The target was (R)-specific enoyl-CoA hydratase.

Target sequence: MDQSLEFDAIQIGQKASLTKTITECDIYTFAGITGDFNPVHIDAEFARKSIFKERIAHGMLTAGLISAVLGTKLPGINTVYLKQELEFTSPVRIGDTITAQVEVLEKKPEKKIIRLKTIATNQEGKLVLKGEAVVIKPVS

Starting binder: RRYEDSDELSPAEIQRFIKALSGDGGSQEAQAAFLQLNADVQAEFGDDTRALDREFKRRLRALLAAQ

The two are predicted to dock like this:
Amino acid sequence: MDQSLEFDAIQIGQKASLTKTITECDIYTFAGITGDFNPVHIDAEFARKSIFKERIAHGMLTAGLISAVLGTKLPGINTVYLKQELEFTSPVRIGDTITAQVEVLEKKPEKKIIRLKTIATNQEGKLVLKGEAVVIKPVS
Amino acid sequence: RRYEDSDELSPAEIQRFIKALSGDGGSQEAQAAFLQLNADVQAEFGDDTRALDREFKRRLRALLAAQ
Repeated sequence: MDQSLEFDAIQIGQKASLTKTITECDIYTFAGITGDFNPVHIDAEFARKSIFKERIAHGMLTAGLISAVLGTKLPGINTVYLKQELEFTSPVRIGDTITAQVEVLEKKPEKKIIRLKTIATNQEGKLVLKGEAVVIKPVS
Repeated sequence: RRYEDSDELSPAEIQRFIKALSGDGGSQEAQAAFLQLNADVQAEFGDDTRALDREFKRRLRALLAAQ
């Protein structure tokens, strides 16, 4: 039921979320697609010597889960991404289960603009990502 | 919880991965095969993330060695 919501049906305070466990497969796929081969993400030996002490996921991979919520759940299909502010607040490690959540903060009917709070938390409830998105939900 | 997988990619395997998939040194064929591998393990293993990653690495190594 990840269907498009009409702009008028979307309410301030409405939330949606998605939960995913981050795998090695996810990290290497993101590296291969984007070209971000920073060894802190893909080289376990290098990462053990880093300040993180093990491999960490790309921060932008985690941010992609927010994009998935926006584009498939709330506002849903046909949403146009205008702006995303991001703060990376804790590292994400292989095996972490991440919940990305969005919450409608404001609607501007003239241009069908929606501003949303966007966060991600790990399996211990620790914040790994926070920020805000601005999107358009076009009239269908 | 950290994945416990004793079969980490070696530095040499990581260099082969980078070469095969980099925008300057990779190929469309290698990238397509890699994406198909990813889609296959996701479909086959779903929520069994330890098995997914073990099989992903096994197939990735085979893909890189066959090139």

All structures and binding effects described here were predicted by computation, and none was measured in an experiment.

## Variant 1: helix 1

The binder substitutions were P to R at position 11 and I to V at position 14. P11 had grazed target E45, and I14 had rested on target I42 and D43. With both in place, the binder was predicted to bind more tightly, and it became the current lead. R11 formed salt bridges with target D43 and E45, while V14 kept the isoleucine's partners. Charge pairing probably helped, though neither substitution was tested alone.

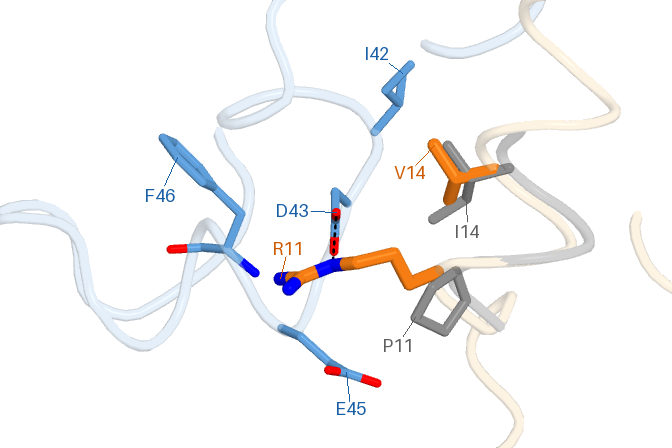
P to R at position 11 and I to V at position 14 (old side chains gray, new orange), beside target I42, D43 and E45 (blue). Only one of the repeated predictions is pictured each time, with dashes for its possible hydrogen bonds; the text goes by what most predictions agree on, which may be fewer bonds.

## Variant 2: two phenylalanines

This variant combined F to S at position 17 with F to G at position 56. F17 had lain against target Y28, F37 and I42, and F56 against target C25 and Y28. Compared with the current lead, it showed a large loss of predicted affinity. No reliable bound structure emerged, plausibly because removing both rings stripped away the nonpolar packing around target Y28.

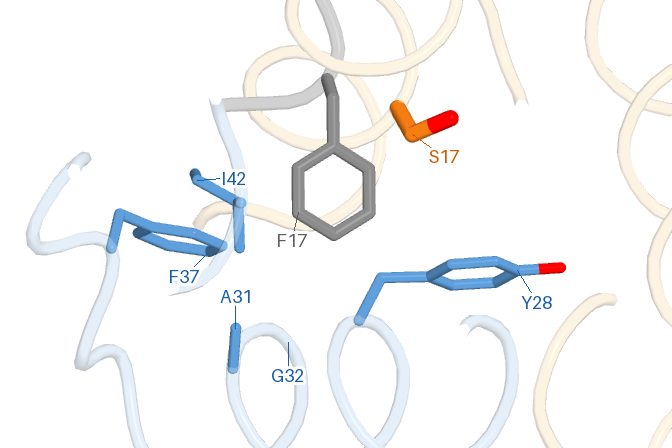
F to S at position 17, beside target Y28, F37 and I42.

## Variant 3: loop and all three helices

The substitutions were E to V at position 4, I to M at 18, N to Y at 38 and F to L at 56. E4 had lacked a steady partner; on the target, I18 had touched F37 and I42, N38 had hydrogen-bonded to T29, and F56 had touched C25 and Y28. Modelled binding strength shrank sharply. Y38 met target C25 and T29 without the hydrogen bond, while M18 and L56 retained the old partners. Crowding at 38 or the missing ring at 56 may have been responsible.

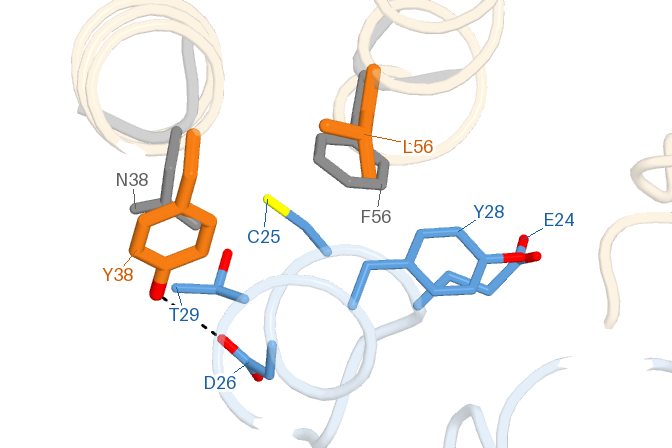
F to L at position 56 and N to Y at position 38, near target C25, Y28 and T29.

## Variant 4: positions 21 and 53

L to F at position 21 came with D to H at position 53. L21 had contacted target G32 and F37, and D53 had hydrogen-bonded to the backbone of target E24 and C25. The pair appeared to impair predicted binding severely, and the binder could not be placed with confidence. Aspartate suits the exposed backbone amides at the start of a helix, so histidine may have broken that fit, or F21 may have been too bulky.

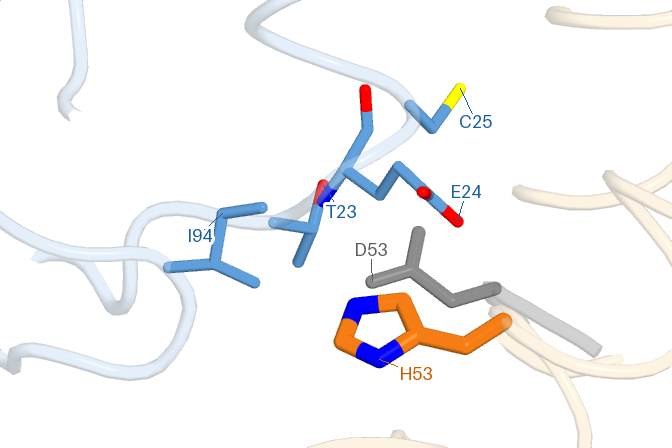
D to H at position 53, beside target T23, E24 and C25.

## Variant 5: positions 4, 17, 42 and 52

The substitutions were E to D at position 4, F to L at 17, Q to Y at 42 and L to F at 52. F17 had sat on the target's Y28, F37 and I42, Q42 had brushed its C25 and D26, and L52 had touched its C25. Once these were made, the binder was expected to bind far more loosely. Its placement was uncertain, leaving the lost ring at 17 and crowding near target C25 as possible causes.

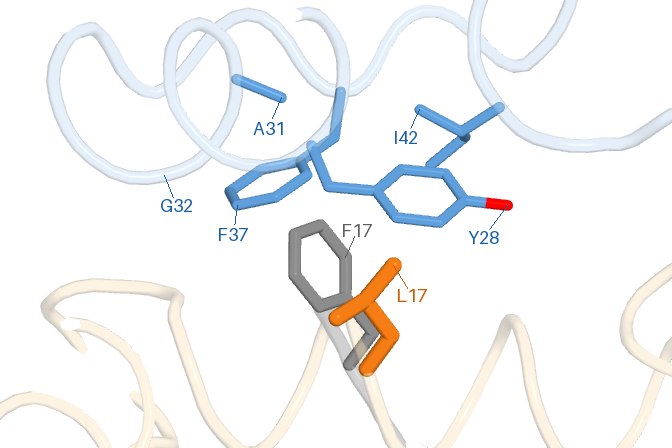
F to L at position 17, near target Y28, F37 and I42.

## Variant 6: two loop glutamates

E to R at position 4 accompanied E to W at position 8. Only E8 had held steady contacts, touching target A44 and forming a salt bridge with target R48. Against the current lead, predicted affinity fell steeply. No dependable complex was obtained; a bulky tryptophan may have fitted poorly beside target A44.

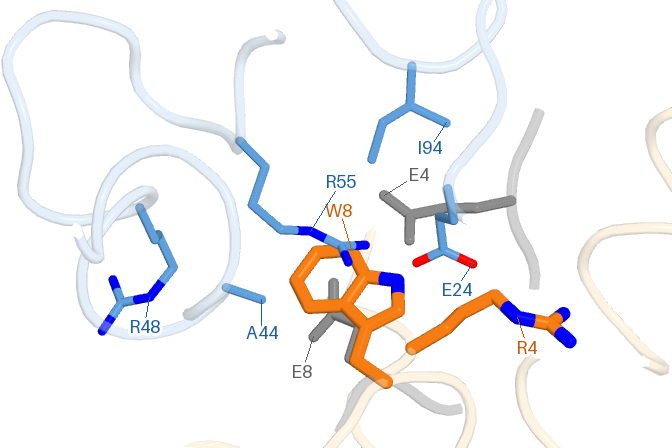
E to W at position 8 and E to R at position 4, near target A44, R48 and R55.

## Variant 7: positions 8 and 35

Next came E to Q at position 8 and L to F at position 35. E8 had paired with target R48, and L35 had just reached target I33. Computed binding strength shrank. Q8 lost the salt bridge, while F35 settled against target T29, G32 and I33. The added packing apparently either failed to offset that loss or was itself unfavorable.

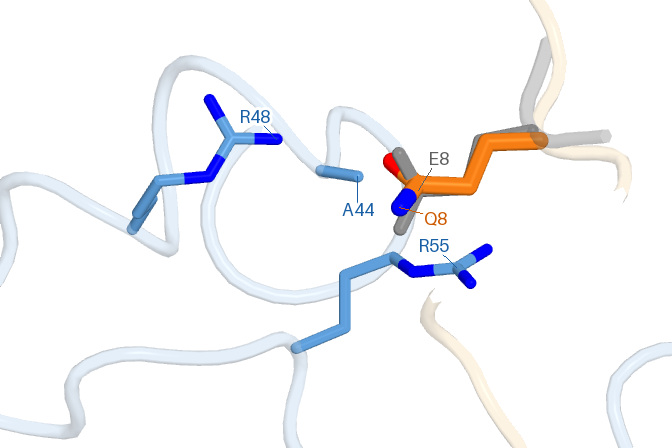
E to Q at position 8, beside target A44, R48 and R55.

## Variant 8: positions 4 and 38

The substitutions were E to K at position 4, which had no steady partner, and N to A at position 38, which had hydrogen-bonded to target T29. Together they appeared to improve predicted binding greatly, and this variant became the current lead.

K4 only skimmed target E54, as A38 did target C25 and T29. Binder R2 gained a salt bridge to the target's E54, contact with its R93 and a hydrogen bond to its I94 backbone. Variant 3 had gained those too, so they were not sufficient alone. A small residue at 38 may have eased the fit, and a less acidic loop may have suited target E54.

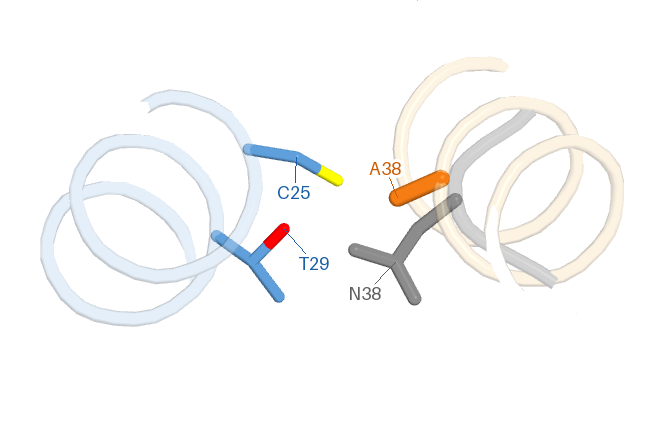
N to A at position 38, beside target C25 and T29.

## Variant 9: positions 5, 8, 21 and 49

This variant carried D to S at position 5, E to P at 8, L to M at 21 and T to A at 49. D5 had sat near the target's like-charged E24, E8 had paired with its R48, L21 had touched its F37, and T49 its T21 and T23. With all four, the binder was predicted to bind more tightly and became the current lead. S5 hydrogen-bonded to target E24 and M21 reached target G32, while P8 gave up the salt bridge and A49 kept only target T21. Relief of repulsion at position 5 was a plausible contributor, though it was not isolated.

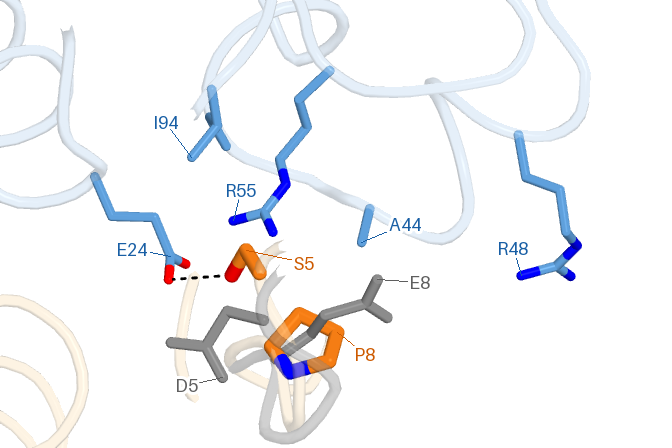
E to P at position 8 and D to S at position 5, near target E24, A44 and R48.

## Variant 10: two basic residues

R to Y at position 11 was combined with K to N at position 57. The old residues had formed salt bridges with target D43 and E24, respectively. Relative to the current lead, this binder lost predicted affinity. Y11 scarcely reached target D43, and N57 hydrogen-bonded to target E24, suggesting that neutral contacts were poor replacements for the charge pairs.

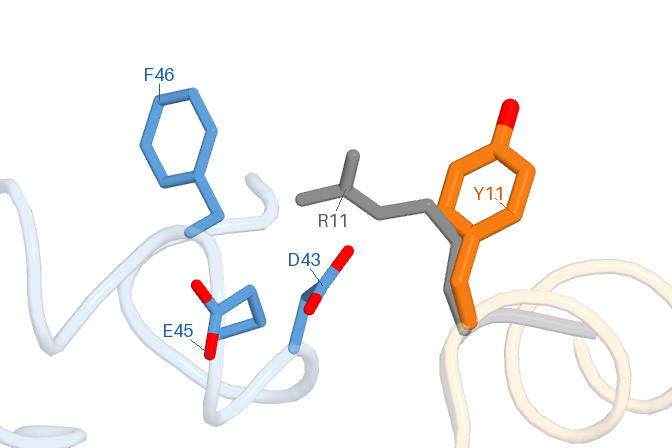
R to Y at position 11, beside target D43, E45 and F46.

## Variant 11: positions 42 and 57

The substitutions were Q to W at position 42 and K to D at position 57. Q42 had touched target C25 and hydrogen-bonded to target D26, and K57 had paired with target E24. Modelled binding strength dropped sharply. W42 made only glancing contacts, D57 put a negative charge beside target E24, and binder S5 lost its hydrogen bond there. Repulsion and lost polar contacts probably both mattered.

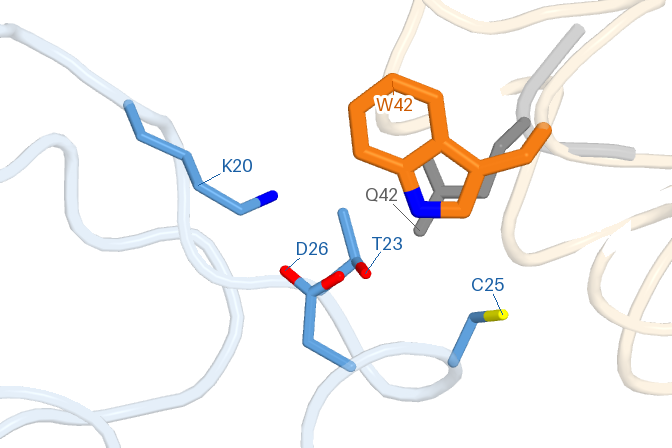
Q to W at position 42, near target K20, C25 and D26.

## Variant 12: helices 2 and 3

This variant combined L to Q at position 35, V to S at 41, F to L at 56 and K to E at 57. L35 and V41 had been marginal contacts, F56 had covered target E24, C25 and Y28, and K57 had paired with target E24. The set appeared to impair predicted binding greatly. E57 faced that glutamate with a like charge, L56 no longer reached it, and binder Q42 lost its contacts. Charge reversal was again a likely contributor.

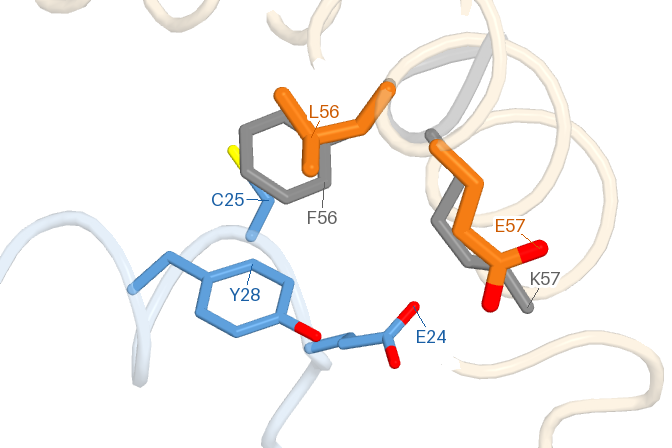
F to L at position 56 and K to E at position 57, beside target E24, C25 and Y28.

## Variant 13: positions 2 and 57

R to S at position 2 came with K to Y at position 57. R2 had formed salt bridges with target E54 and D96, and K57 with target E24. Once both were substituted, the binder was expected to bind more loosely. S2 hydrogen-bonded to target G95 and T97, Y57 did so to target E24 and R55, and binder R1 took over target E54. These contacts apparently fell short of the original charge pairs.

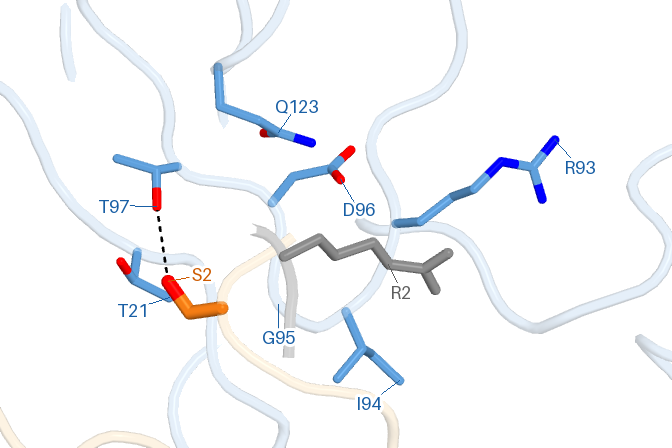
R to S at position 2, near target G95, D96 and T97.

## Variant 14: positions 22 and 57

The substitutions were S to E at position 22, which had grazed target F37, and K to S at position 57, the partner of target E24. Compared with the current lead, predicted affinity was far lower. E22 lay against target F37, and S57 hydrogen-bonded to target E24. Placing a carboxylate on a nonpolar ring may have compounded the loss of the salt bridge.

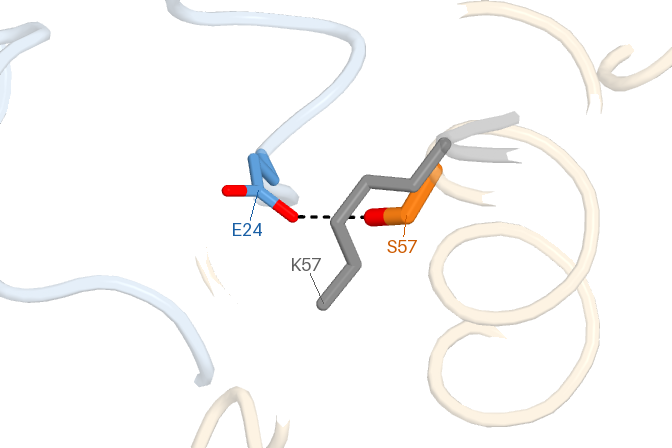
K to S at position 57, beside target E24.

## Variant 15: positions 2, 11, 18 and 33

This variant carried R to E at position 2, R to D at 11, I to L at 18 and A to E at 33. The arginines had paired with target E54, D96 and D43, I18 had touched target F37 and I42, and A33 had no steady contact. Computed binding strength shrank greatly. Both arginines' salt bridges vanished and D11 sat near target D43, although binder R1 picked up target E54. L18 kept its partners and E33 gained none, so charge mismatch seemed the likeliest cause.

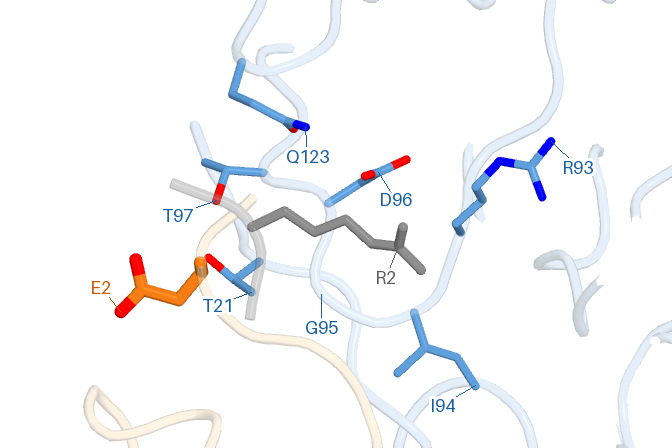
R to E at position 2, near target T21, G95 and D96.

## Variant 16: positions 2 and 8

R to D at position 2 accompanied P to Q at position 8. R2 had bridged target E54 and D96, and P8 had rested on target A44. The pair appeared to impair predicted binding. D2 touched target T21 and made a backbone hydrogen bond with target G95, while Q8 added contact with target R55. Binder R1 recovered the bridge to target E54 but not to D96, which may explain the decline.

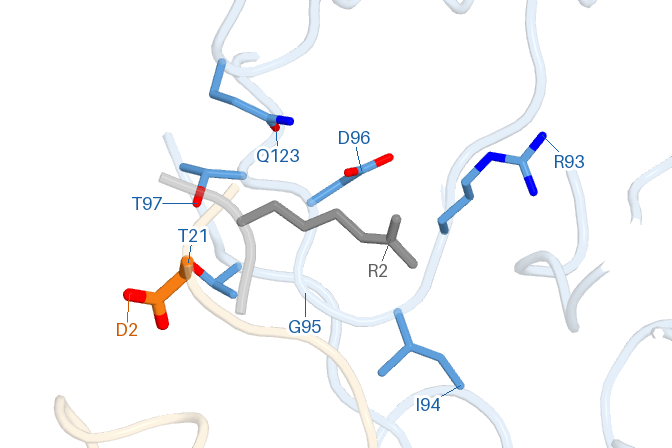
R to D at position 2, near target T21, G95 and D96.

## The final design and the target's preferences

Variant 9 was the best overall and was predicted to bind far better than the starting binder, with a confidently modelled interface. It combined the substitutions of variants 1, 8 and 9.

Final binder: RRYKSSDPLSRAEVQRFIKAMSGDGGSQEAQAAFLQLAADVQAEFGDDARALDREFKRRLRALLAAQ

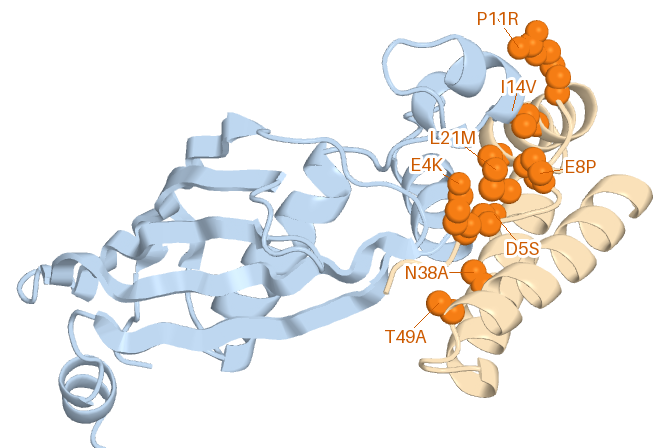
The final complex, with the target pale blue, the binder pale orange and side chains that differ from the start as orange spheres.

The predictions favored a nonpolar center, with binder F17, F34 and F56 around target Y28, aliphatic side chains at 14, 18 and 21 over target F37 and I42, and L52 on target C25. Around it they favored positive charges facing target acids: R2 toward E54 and D96, R11 toward D43, and K57 toward E24. Hydrogen bonds came from binder D53 to the backbone of target E24 and C25, from S5 to target E24, and from Q42 to target D26. A small residue at 38 accompanied the largest predicted gain.

The predictions disfavored variants that removed the rings at 17 or 56, replaced D53, put bulky aromatics at 8, 21, 38 or 42, or neutralized or reversed the charges at 2, 11 or 57. The salt bridge at position 8, by contrast, could be given up alongside other changes. Because every variant changed several residues, each of these single-position preferences remained an inference.